# Mutating an antibody Fv against an archaeal MoaF-like domain-containing protein

The target was a MoaF-like domain-containing protein from Archaea.

Target sequence: MRDFVGTTFEHEWTEGAYTGVIYRVEFISDTMLRWTGIAGFAKGRSDIQKYTLQKINDTISQFSWLANDGLSVIITYNFVTMRSFGVISTKTEQHVLRGSLRKLNSQ

Starting antibody Fv: VH: QVQLQESGPGLVKPSETLSLTCAVSGHFGSSNPDWGWIRQPPGRGLEWIGSIDHRGITYTNPSLKSRATISVDTSKNQFSLKLNSVTAADTAVYYCARFSYITPGFDYWGQGTLVTVSS VL: DIQLTQSPSFLSASVGDRVTIICRASQGIYNMLAWYQQKPGKAPKLLIYASSYLLSGVPSRFSGSGSGTEFTLTISSLQPEDFATYYCQQYADNPLTFGQGTKVEIK

Here is the predicted structure of the unmutated complex.
Amino acid sequence: MRDFVGTTFEHEWTEGAYTGVIYRVEFISDTMLRWTGIAGFAKGRSDIQKYTLQKINDTISQFSWLANDGLSVIITYNFVTMRSFGVISTKTEQHVLRGSLRKLNSQ
Amino acid sequence: QVQLQESGPGLVKPSETLSLTCAVSGHFGSSNPDWGWIRQPPGRGLEWIGSIDHRGITYTNPSLKSRATISVDTSKNQFSLKLNSVTAADTAVYYCARFSYITPGFDYWGQGTLVTVSS
Amino acid sequence: DIQLTQSPSFLSASVGDRVTIICRASQGIYNMLAWYQQKPGKAPKLLIYASSYLLSGVPSRFSGSGSGTEFTLTISSLQPEDFATYYCQQYADNPLTFGQGTKVEIK
Repeated sequence: MRDFVGTTFEHEWTEGAYTGVIYRVEFISDTMLRWTGIAGFAKGRSDIQKYTLQKINDTISQFSWLANDGLSVIITYNFVTMRSFGVISTKTEQHVLRGSLRKLNSQ
Repeated sequence: QVQLQESGPGLVKPSETLSLTCAVSGHFGSSNPDWGWIRQPPGRGLEWIGSIDHRGITYTNPSLKSRATISVDTSKNQFSLKLNSVTAADTAVYYCARFSYITPGFDYWGQGTLVTVSS
Repeated sequence: DIQLTQSPSFLSASVGDRVTIICRASQGIYNMLAWYQQKPGKAPKLLIYASSYLLSGVPSRFSGSGSGTEFTLTISSLQPEDFATYYCQQYADNPLTFGQGTKVEIK
């Protein structure tokens, strides 16, 4: 059982094109998450996303998916430093992002 | 790429309902973009009317909330605006546009359609 | 509501001039500001998002800067096709709002 499953995080992008956007990210399972925008242009938006998990080590995990519009999302969490790193790509754009995490109540 | 085209009556009588449809070619059912209506009175600036997402959730300018209804028909790749009880102040060029969350902003626009409210 | 005020409202310039347009927000919006160009009889065209990121295909003479409450659009060497009205637009919170516009006219 993964340590982060059933946990909700507040995830803020602090560097890059999406600076100031905040999500609540709930890890429903090791293949499904729910994100909810709570600040910035994502505010009020929500979706359930199937993702691929790659456990890098005991403290670092990578979450990735392809969206229908050709969007590629790769997000890496460091659960010790509570930092995040993102690469979000389309055919014509790539955004390199850095952020921070705060653990919220489970369930 | 994505193309948007407004359609609807160009002349509407006062107190009646303004009704416009935007046809979208290209990717429509994506969870990424919102679909919006923006208007511009002749010689004036731009006013966001509202937007609708792929789930059918709408976001409407409070100044128009009591009169404006935005809807989506994903089977037809269309979204629509109805504006009730129009007055001469509602005379404007009406644009439909796509709001991208990847490159935040209205990155594709229709050509616009002038709607005149007159007796 | 977040109000955007552009200055100047009108600007007269010659080809080759450096043009600067300011947009001020009534409250902090991070970098959540876009710039549009609109020519008579045409729809607006997105130029810049996230204050300083050029949309693909926009000429490099356009640049943007700023964060928080004050933002600048700069055209480094004005070209004949740049005579237009320019709008800023915030996407930090609903309702989405536009500045009143800056008309750039030939001198």

Every structure and every effect on binding described here was a computer prediction, not a measurement.

## 1. H:S30→H and L:Y49→N

Combining H:S30→H in CDR-H1 with L:Y49→N in the framework gave a far poorer predicted binder than the starting design. (H: and L: mark the antibody's heavy and light chains, each numbered sequentially; residues without a prefix are the target's.)

H:S30 had hydrogen-bonded to D69, whereas the histidine leaned against L71. L:Y49 had rested on H95 and hydrogen-bonded to both E93 and H95, but the shorter asparagine kept no lasting contact. Elsewhere, hydrogen bonds formed from H:N32 to D47 and from H:T103 to E93, while those from H:R55 and L:Y53 to the backbones of S46 and A17 disappeared. Losing the tyrosine was a plausible cause, though the pair could not separate the two effects. Neither mutation was kept.

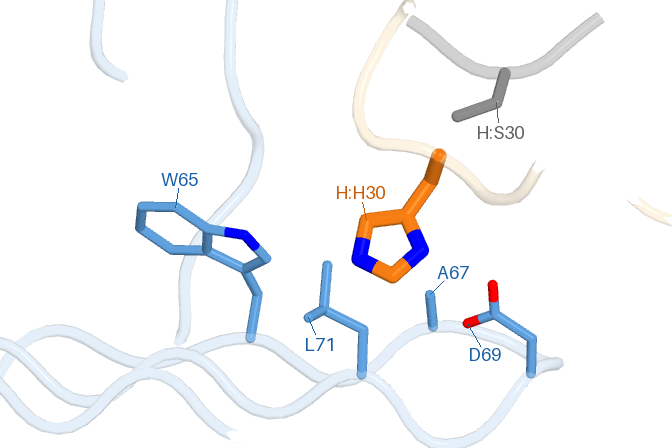
H:S30→H beside target residues W65, A67, D69 and L71, with the old side chain in gray, the new one in orange and the target in blue. Dashes in these pictures mark polar contacts in a single prediction; the description keeps to bonds found in a majority of the models.

## 2. L:N94→T

With L:N94→T in CDR-L3, predicted affinity was essentially unchanged. Neither small polar side chain engaged the target consistently. H:R55 moved its hydrogen bond from the backbone of S46 to that of G44, with no evident consequence. The starting design remained the best design so far.

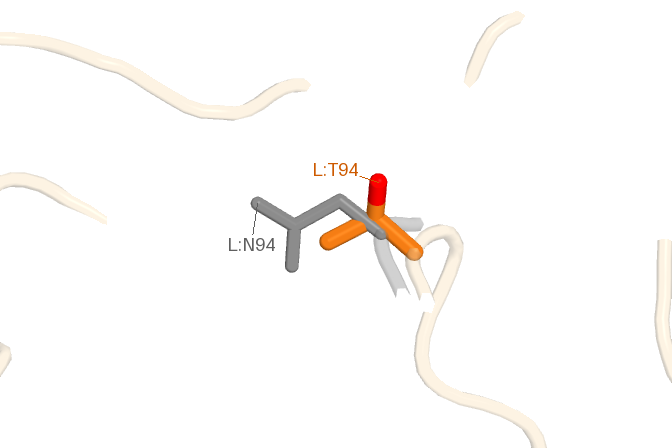
L:N94→T, with no target residue near enough to be drawn.

## 3. L:A92→K

The CDR-L3 variant L:A92→K was predicted to bind better and became the best design so far. Alanine had only grazed G40, and lysine did little more, brushing G40 and F41. The hydrogen bond from H:R55 to the S46 backbone was lost. These contacts did not explain the gain.

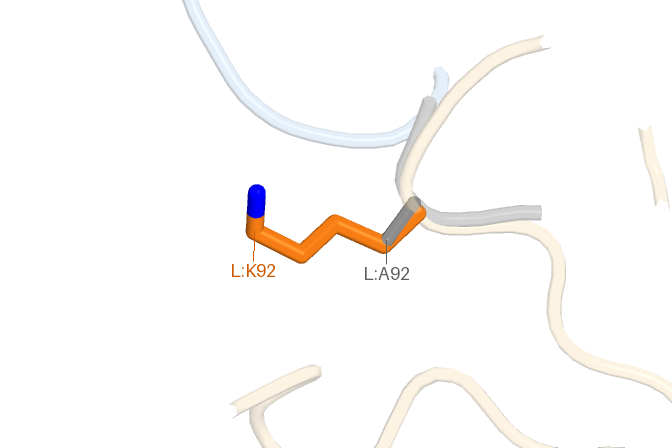
L:A92→K, shown without target residues because none lies close enough.

## 4. L:Y53→K

Introducing L:Y53→K in CDR-L2 left the ranking about where it was. The tyrosine had lain against A17 and hydrogen-bonded to its backbone, and the flexible lysine maintained neither interaction. This suggested that the tyrosine's hold on that target loop contributed little overall. The mutation was not carried forward.

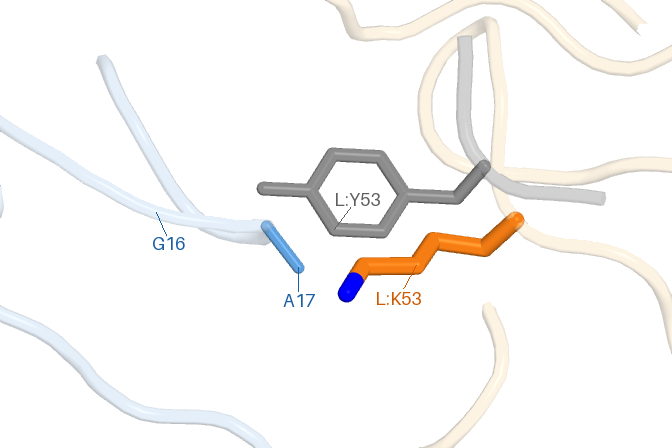
L:Y53→K near target residues G16 and A17.

## 5. H:Y101→N and L:N31→F

Predicted affinity was far lower when H:Y101→N in CDR-H3 was paired with L:N31→F in CDR-L1. H:Y101 had nestled against F41 and R45, and L:N31 had hydrogen-bonded to the backbone of G16. The variant could not be placed reliably on the target, so its new contacts were unknown.

A tyrosine ring offers a broad face to both phenylalanine and arginine, which asparagine cannot match. Phenylalanine, in turn, lacks the amide with which asparagine makes hydrogen bonds. Either loss could have mattered, and both mutations were dropped.

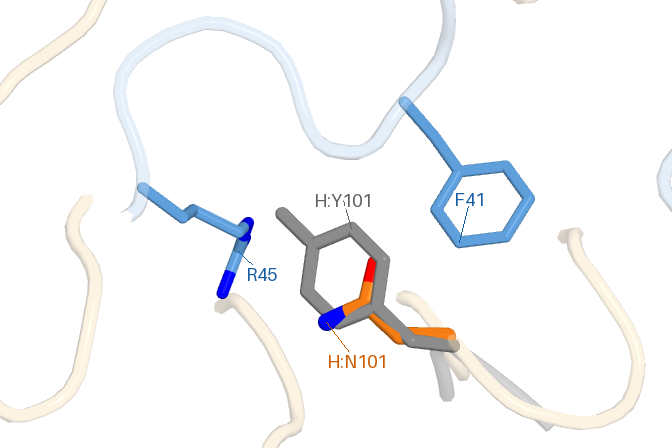
H:Y101→N with target residues F41 and R45.

## 6. H:T103→R and L:K92→W

A variant carrying H:T103→R in CDR-H3 and L:K92→W in CDR-L3 ranked level with the best design so far. Arginine preserved the threonine's contact with E93 and added a salt bridge to it. Tryptophan settled against A39 and G40, where lysine had only skimmed G40 and F41. H:H54 also gained a hydrogen bond to D47.

The extra interactions brought no net predicted benefit. An exposed salt bridge often barely repays the cost of displacing water, but the two mutations might also have offset each other. Neither was retained.

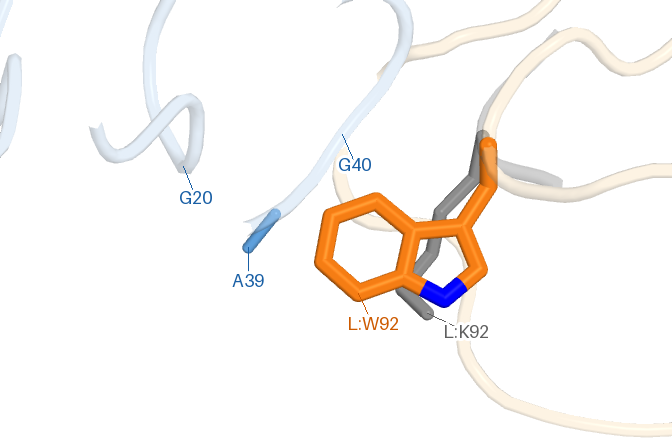
L:K92→W beside target residues G20, A39 and G40.

## 7. H:S31→V

H:S31→V in CDR-H1 was expected neither to help nor to hurt. In the best design so far, the serine had no persistent partner, while valine reached L71. Two aliphatic side chains suit each other, but this contact was perhaps too small to register. Serine stayed.

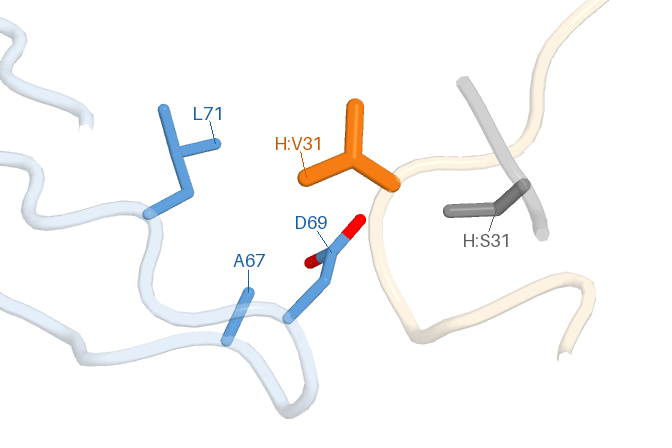
H:S31→V near target residues A67, D69 and L71.

## 8. L:M32→H

The CDR-L1 mutation L:M32→H produced a comparable predicted binder. Methionine had stretched across G20, V21, G40 and F41, a surface where the glycines leave room for a side chain to approach the backbone. Histidine kept G40 and F41, gave up G20 and V21, and hydrogen-bonded to the F41 backbone. The polar bond may have balanced the lost nonpolar contact. Methionine was retained.

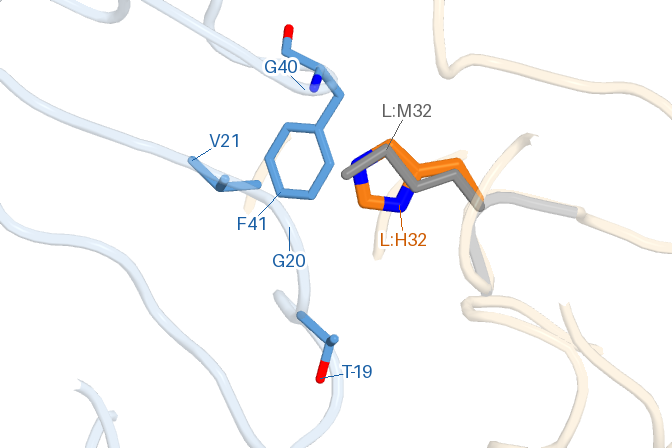
L:M32→H with target residues T19, G20, V21, G40 and F41.

## 9. H:N32→Y

Predicted affinity hardly moved with H:N32→Y in CDR-H1. Asparagine had sat against D69. The larger tyrosine instead hydrogen-bonded to W65 and lay along A67 and L71. The site thus accommodated an aromatic ring, but exchanging one set of partners for another offered no apparent advantage, and the mutation was set aside.

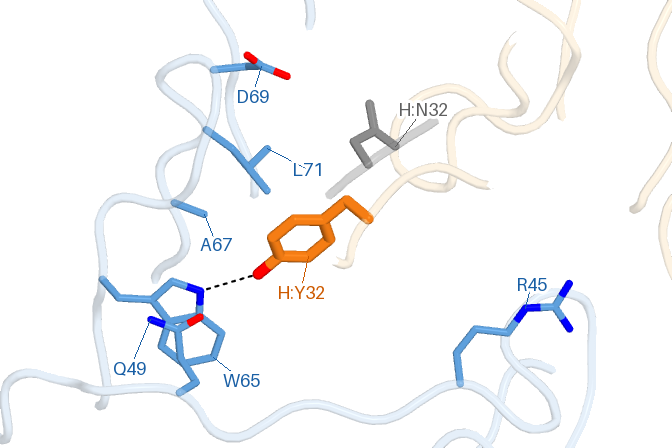
H:N32→Y among target residues R45, Q49, W65, A67, D69 and L71.

## 10. H:Y59→K

H:Y59→K in CDR-H2 ranked higher, and it joined L:A92→K in the best design so far. The tyrosine had made only glancing contact with G44, and the lysine was just as loosely associated with K43. A lysine beside another lysine offers no charge complementarity, so the contacts left this improvement unexplained.

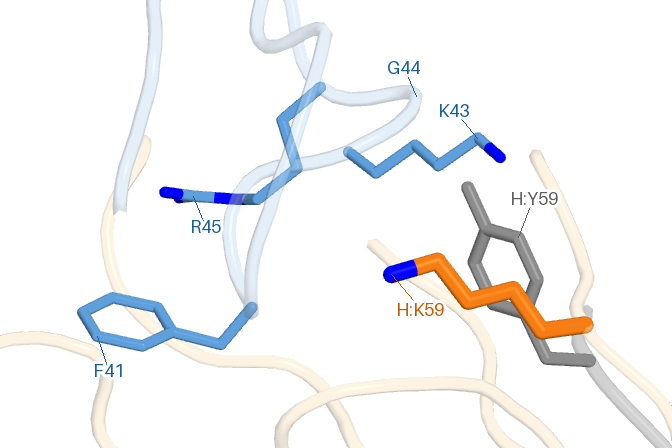
H:Y59→K near target residues F41, K43, G44 and R45.

## 11. H:F28→Y and H:P104→I

Together, H:F28→Y in CDR-H1 and H:P104→I in CDR-H3 were predicted to bind much worse. The phenylalanine had made no regular contact, and its replacement merely brushed D69. Isoleucine lay against Y18 and F41, just as proline had.

The contacts therefore gave little account of the drop. Proline restricts the backbone and fits well against aromatic rings, so removing it may have disturbed CDR-H3, though an effect of H:F28→Y could not be excluded. Both mutations were discarded.

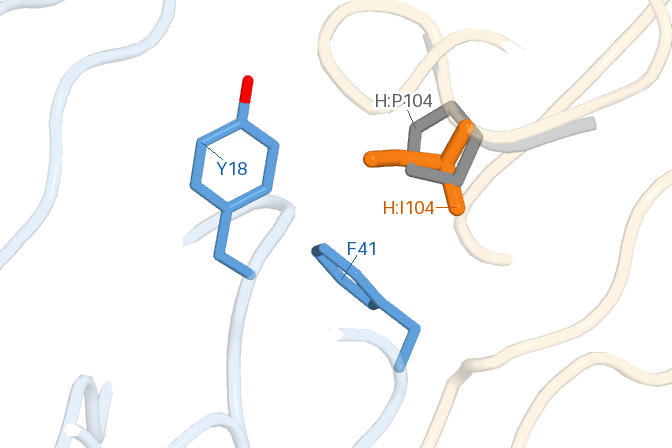
H:P104→I against target residues Y18 and F41.

## 12. H:G29→Q and H:Y101→R

The pair H:G29→Q in CDR-H1 and H:Y101→R in CDR-H3 was expected to hurt binding. Glycine had been just within reach of D69, while glutamine found no stable partner. Arginine kept the tyrosine's contact with F41 but placed a positive charge close to R45, where the neutral ring had rested. H:D53 came up against R45, and H:F99 gained contact with F41 as L:M32 lost it.

Charge repulsion was a reasonable suspect. Both variants that replaced H:Y101 ranked lower, although each included a second mutation. This pair was not adopted.

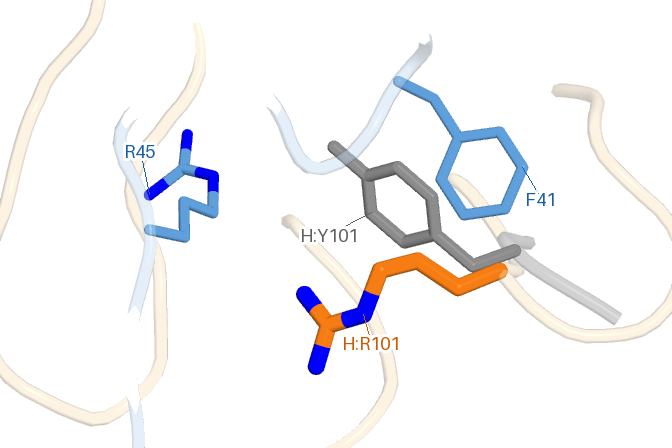
H:Y101→R beside target residues F41 and R45.

## 13. L:Y49→R

The framework mutation L:Y49→R sharply lowered predicted affinity. Arginine formed a salt bridge with E93, but the tyrosine's hydrogen bonds to E93 and H95 and its close fit against H95 were gone. L:Y53 picked up contact with H95, while CDR-H3 loosened: H:I102 lost its backbone hydrogen bond to H95, H:T103 left E93, and H:P104 left Y18.

Here the change at L:49 stood alone. In agreement with variant 1, it suggested that the tyrosine ring was important against H95 and that an opposite charge for E93 was no substitute. Tyrosine was kept.

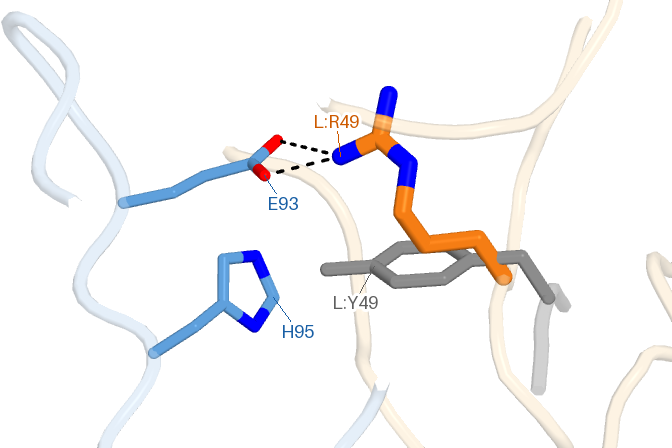
L:Y49→R with target residues E93 and H95.

## 14. H:R55→G

Removing a whole side chain with H:R55→G in CDR-H2 made no appreciable difference to predicted binding. By this stage the arginine only skimmed S46, and glycine had no enduring contact. The position seemed dispensable, consistent with variants 2 and 3 losing its S46 hydrogen bond without ranking lower. The mutation was not taken further.

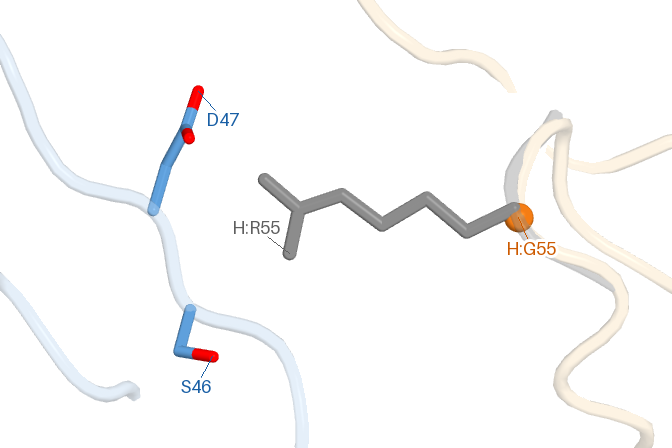
H:R55→G near target residues S46 and D47.

## 15. H:I102→F and L:Y91→I

Combining H:I102→F in CDR-H3 with L:Y91→I in CDR-L3 yielded a better predicted binder, and both mutations entered the best design so far. H:I102 had touched L71 and made backbone hydrogen bonds to Y18 and H95. Phenylalanine preserved these and extended across I88, S89, T90, E93 and H95, a patch formed mostly by target strands. At L:91, isoleucine contacted F41 as tyrosine had. H:S31 gained a hydrogen bond to N68, and H:T103 lost contact with E93.

Fuller coverage of the patch by a flat, nonpolar ring was the likeliest explanation, but L:Y91→I may have shared in the gain.

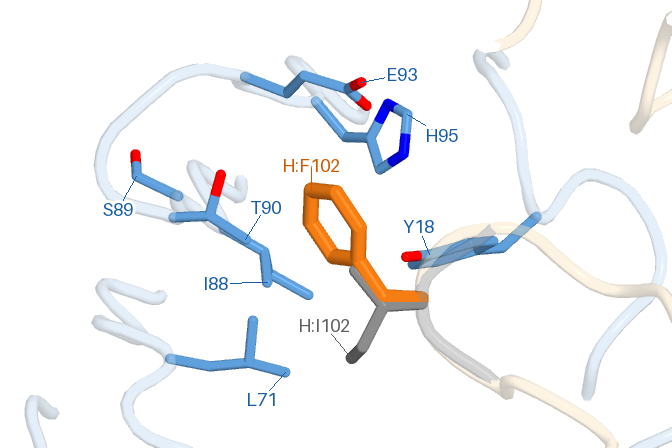
H:I102→F among target residues Y18, L71, I88, S89, T90, E93 and H95.

## 16. L:Y53→K

Made on this newer background, L:Y53→K in CDR-L2 ranked about the same as the best design so far. Lysine now stayed against A17, though it still lacked the tyrosine's hydrogen bond to that residue's backbone. L:Y49 also lost its hydrogen bond to H95, hinting that its ring might matter more than that particular bond. As in variant 4, L:53 appeared tolerant, and the tyrosine remained.

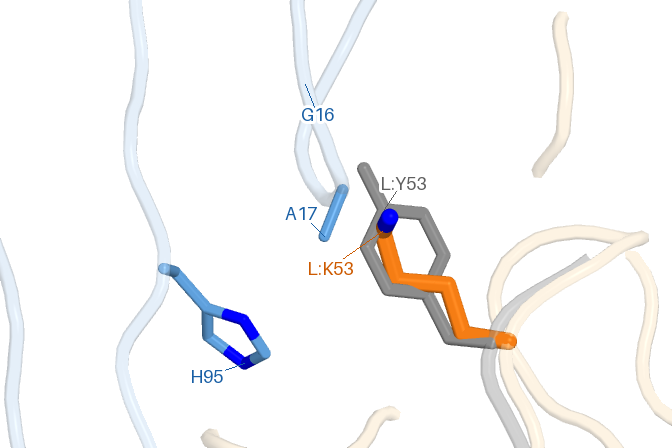
L:Y53→K near target residues G16, A17 and H95.

## 17. L:A50→S

No clear change in predicted affinity followed L:A50→S in CDR-L2. Serine preserved the alanine's contact with A17 and added a hydrogen bond to its backbone, while the bond between H:S31 and N68 disappeared. The new hydroxyl may simply have traded a water partner for a protein one. Alanine was retained.

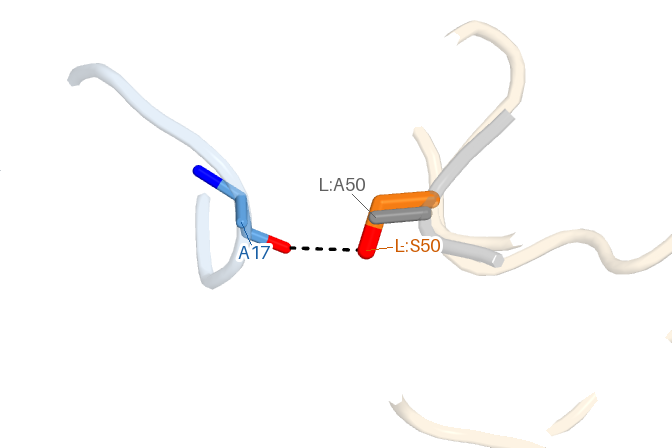
L:A50→S beside target residue A17.

## 18. H:F102→Y

With H:F102→Y in CDR-H3, the antibody was predicted to bind worse. Tyrosine kept the backbone hydrogen bonds to Y18 and H95 and the contact with L71, but no longer lay across I88, S89, T90, E93 and H95. L:S56 gained a backbone hydrogen bond to E93, and H:S31 lost its bond to N68.

The added hydroxyl was probably too bulky or too polar for the ring's former position. Tyrosine reverted to the narrower set of contacts seen with isoleucine, supporting the idea that coverage of this patch mattered. The mutation was rejected.

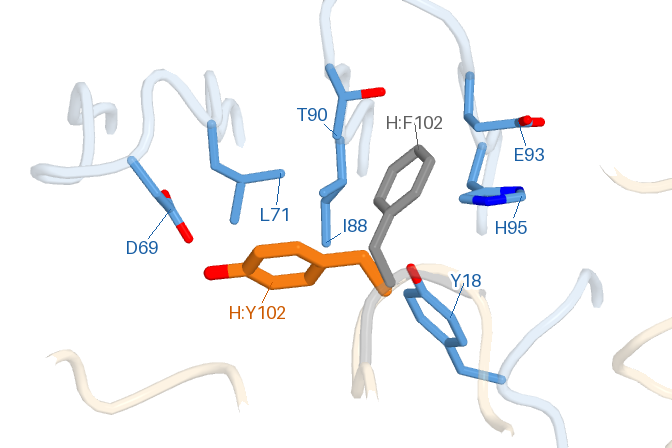
H:F102→Y with target residues Y18, D69, L71, I88, T90, E93 and H95.

## The resulting design

The overall best was variant 15, carrying H:Y59→K, H:I102→F, L:Y91→I and L:A92→K. Its predicted affinity was far higher than that of the starting design, and its interface was modelled with confidence. In that model, H:K59 hydrogen-bonded to the backbone of K43.

Final sequence: VH: QVQLQESGPGLVKPSETLSLTCAVSGHFGSSNPDWGWIRQPPGRGLEWIGSIDHRGITKTNPSLKSRATISVDTSKNQFSLKLNSVTAADTAVYYCARFSYFTPGFDYWGQGTLVTVSS VL: DIQLTQSPSFLSASVGDRVTIICRASQGIYNMLAWYQQKPGKAPKLLIYASSYLLSGVPSRFSGSGSGTEFTLTISSLQPEDFATYYCQQIKDNPLTFGQGTKVEIK

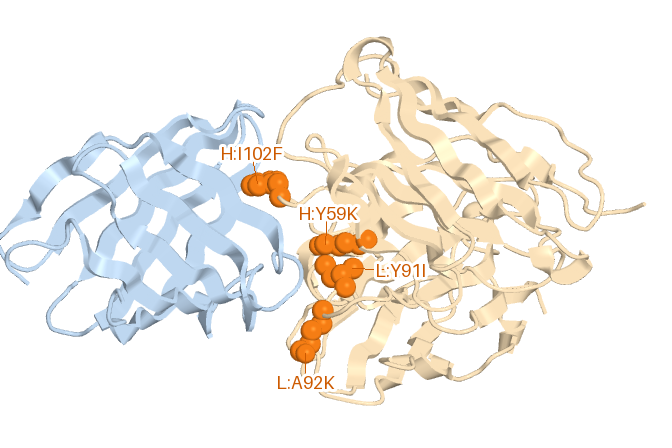
The whole final complex, with the target in pale blue, the antibody in pale orange and the side chains that differ from the start as orange spheres.

## What the predictions favored for this target

The predictions favored an interface carried by CDR-H3 and a light-chain framework tyrosine. H:102 did best as phenylalanine, with its ring spread from L71 and I88 to H95 and its backbone bonded to Y18 and H95. L:49 called for tyrosine against H95. Keeping H:Y101 against F41 and R45, and H:P104 against Y18 and F41, also looked prudent, although those positions were only changed in pairs. Around F41, the favored design placed the nonpolar L:I91 and L:M32, with histidine tolerated at L:32.

Lysines at H:59 and L:92 raised predicted affinity for reasons the contacts did not settle. H:31, H:32, H:55, L:50, L:53 and L:94 accepted the substitutions tried, and extra hydrogen bonds at the margins brought no clear predicted gain.

The changes to avoid were adding a hydroxyl to the H:102 ring, giving up L:Y49 even for a salt bridge to E93 and, less certainly, replacing H:P104 or exchanging H:Y101 for a small polar residue or a positive charge beside R45.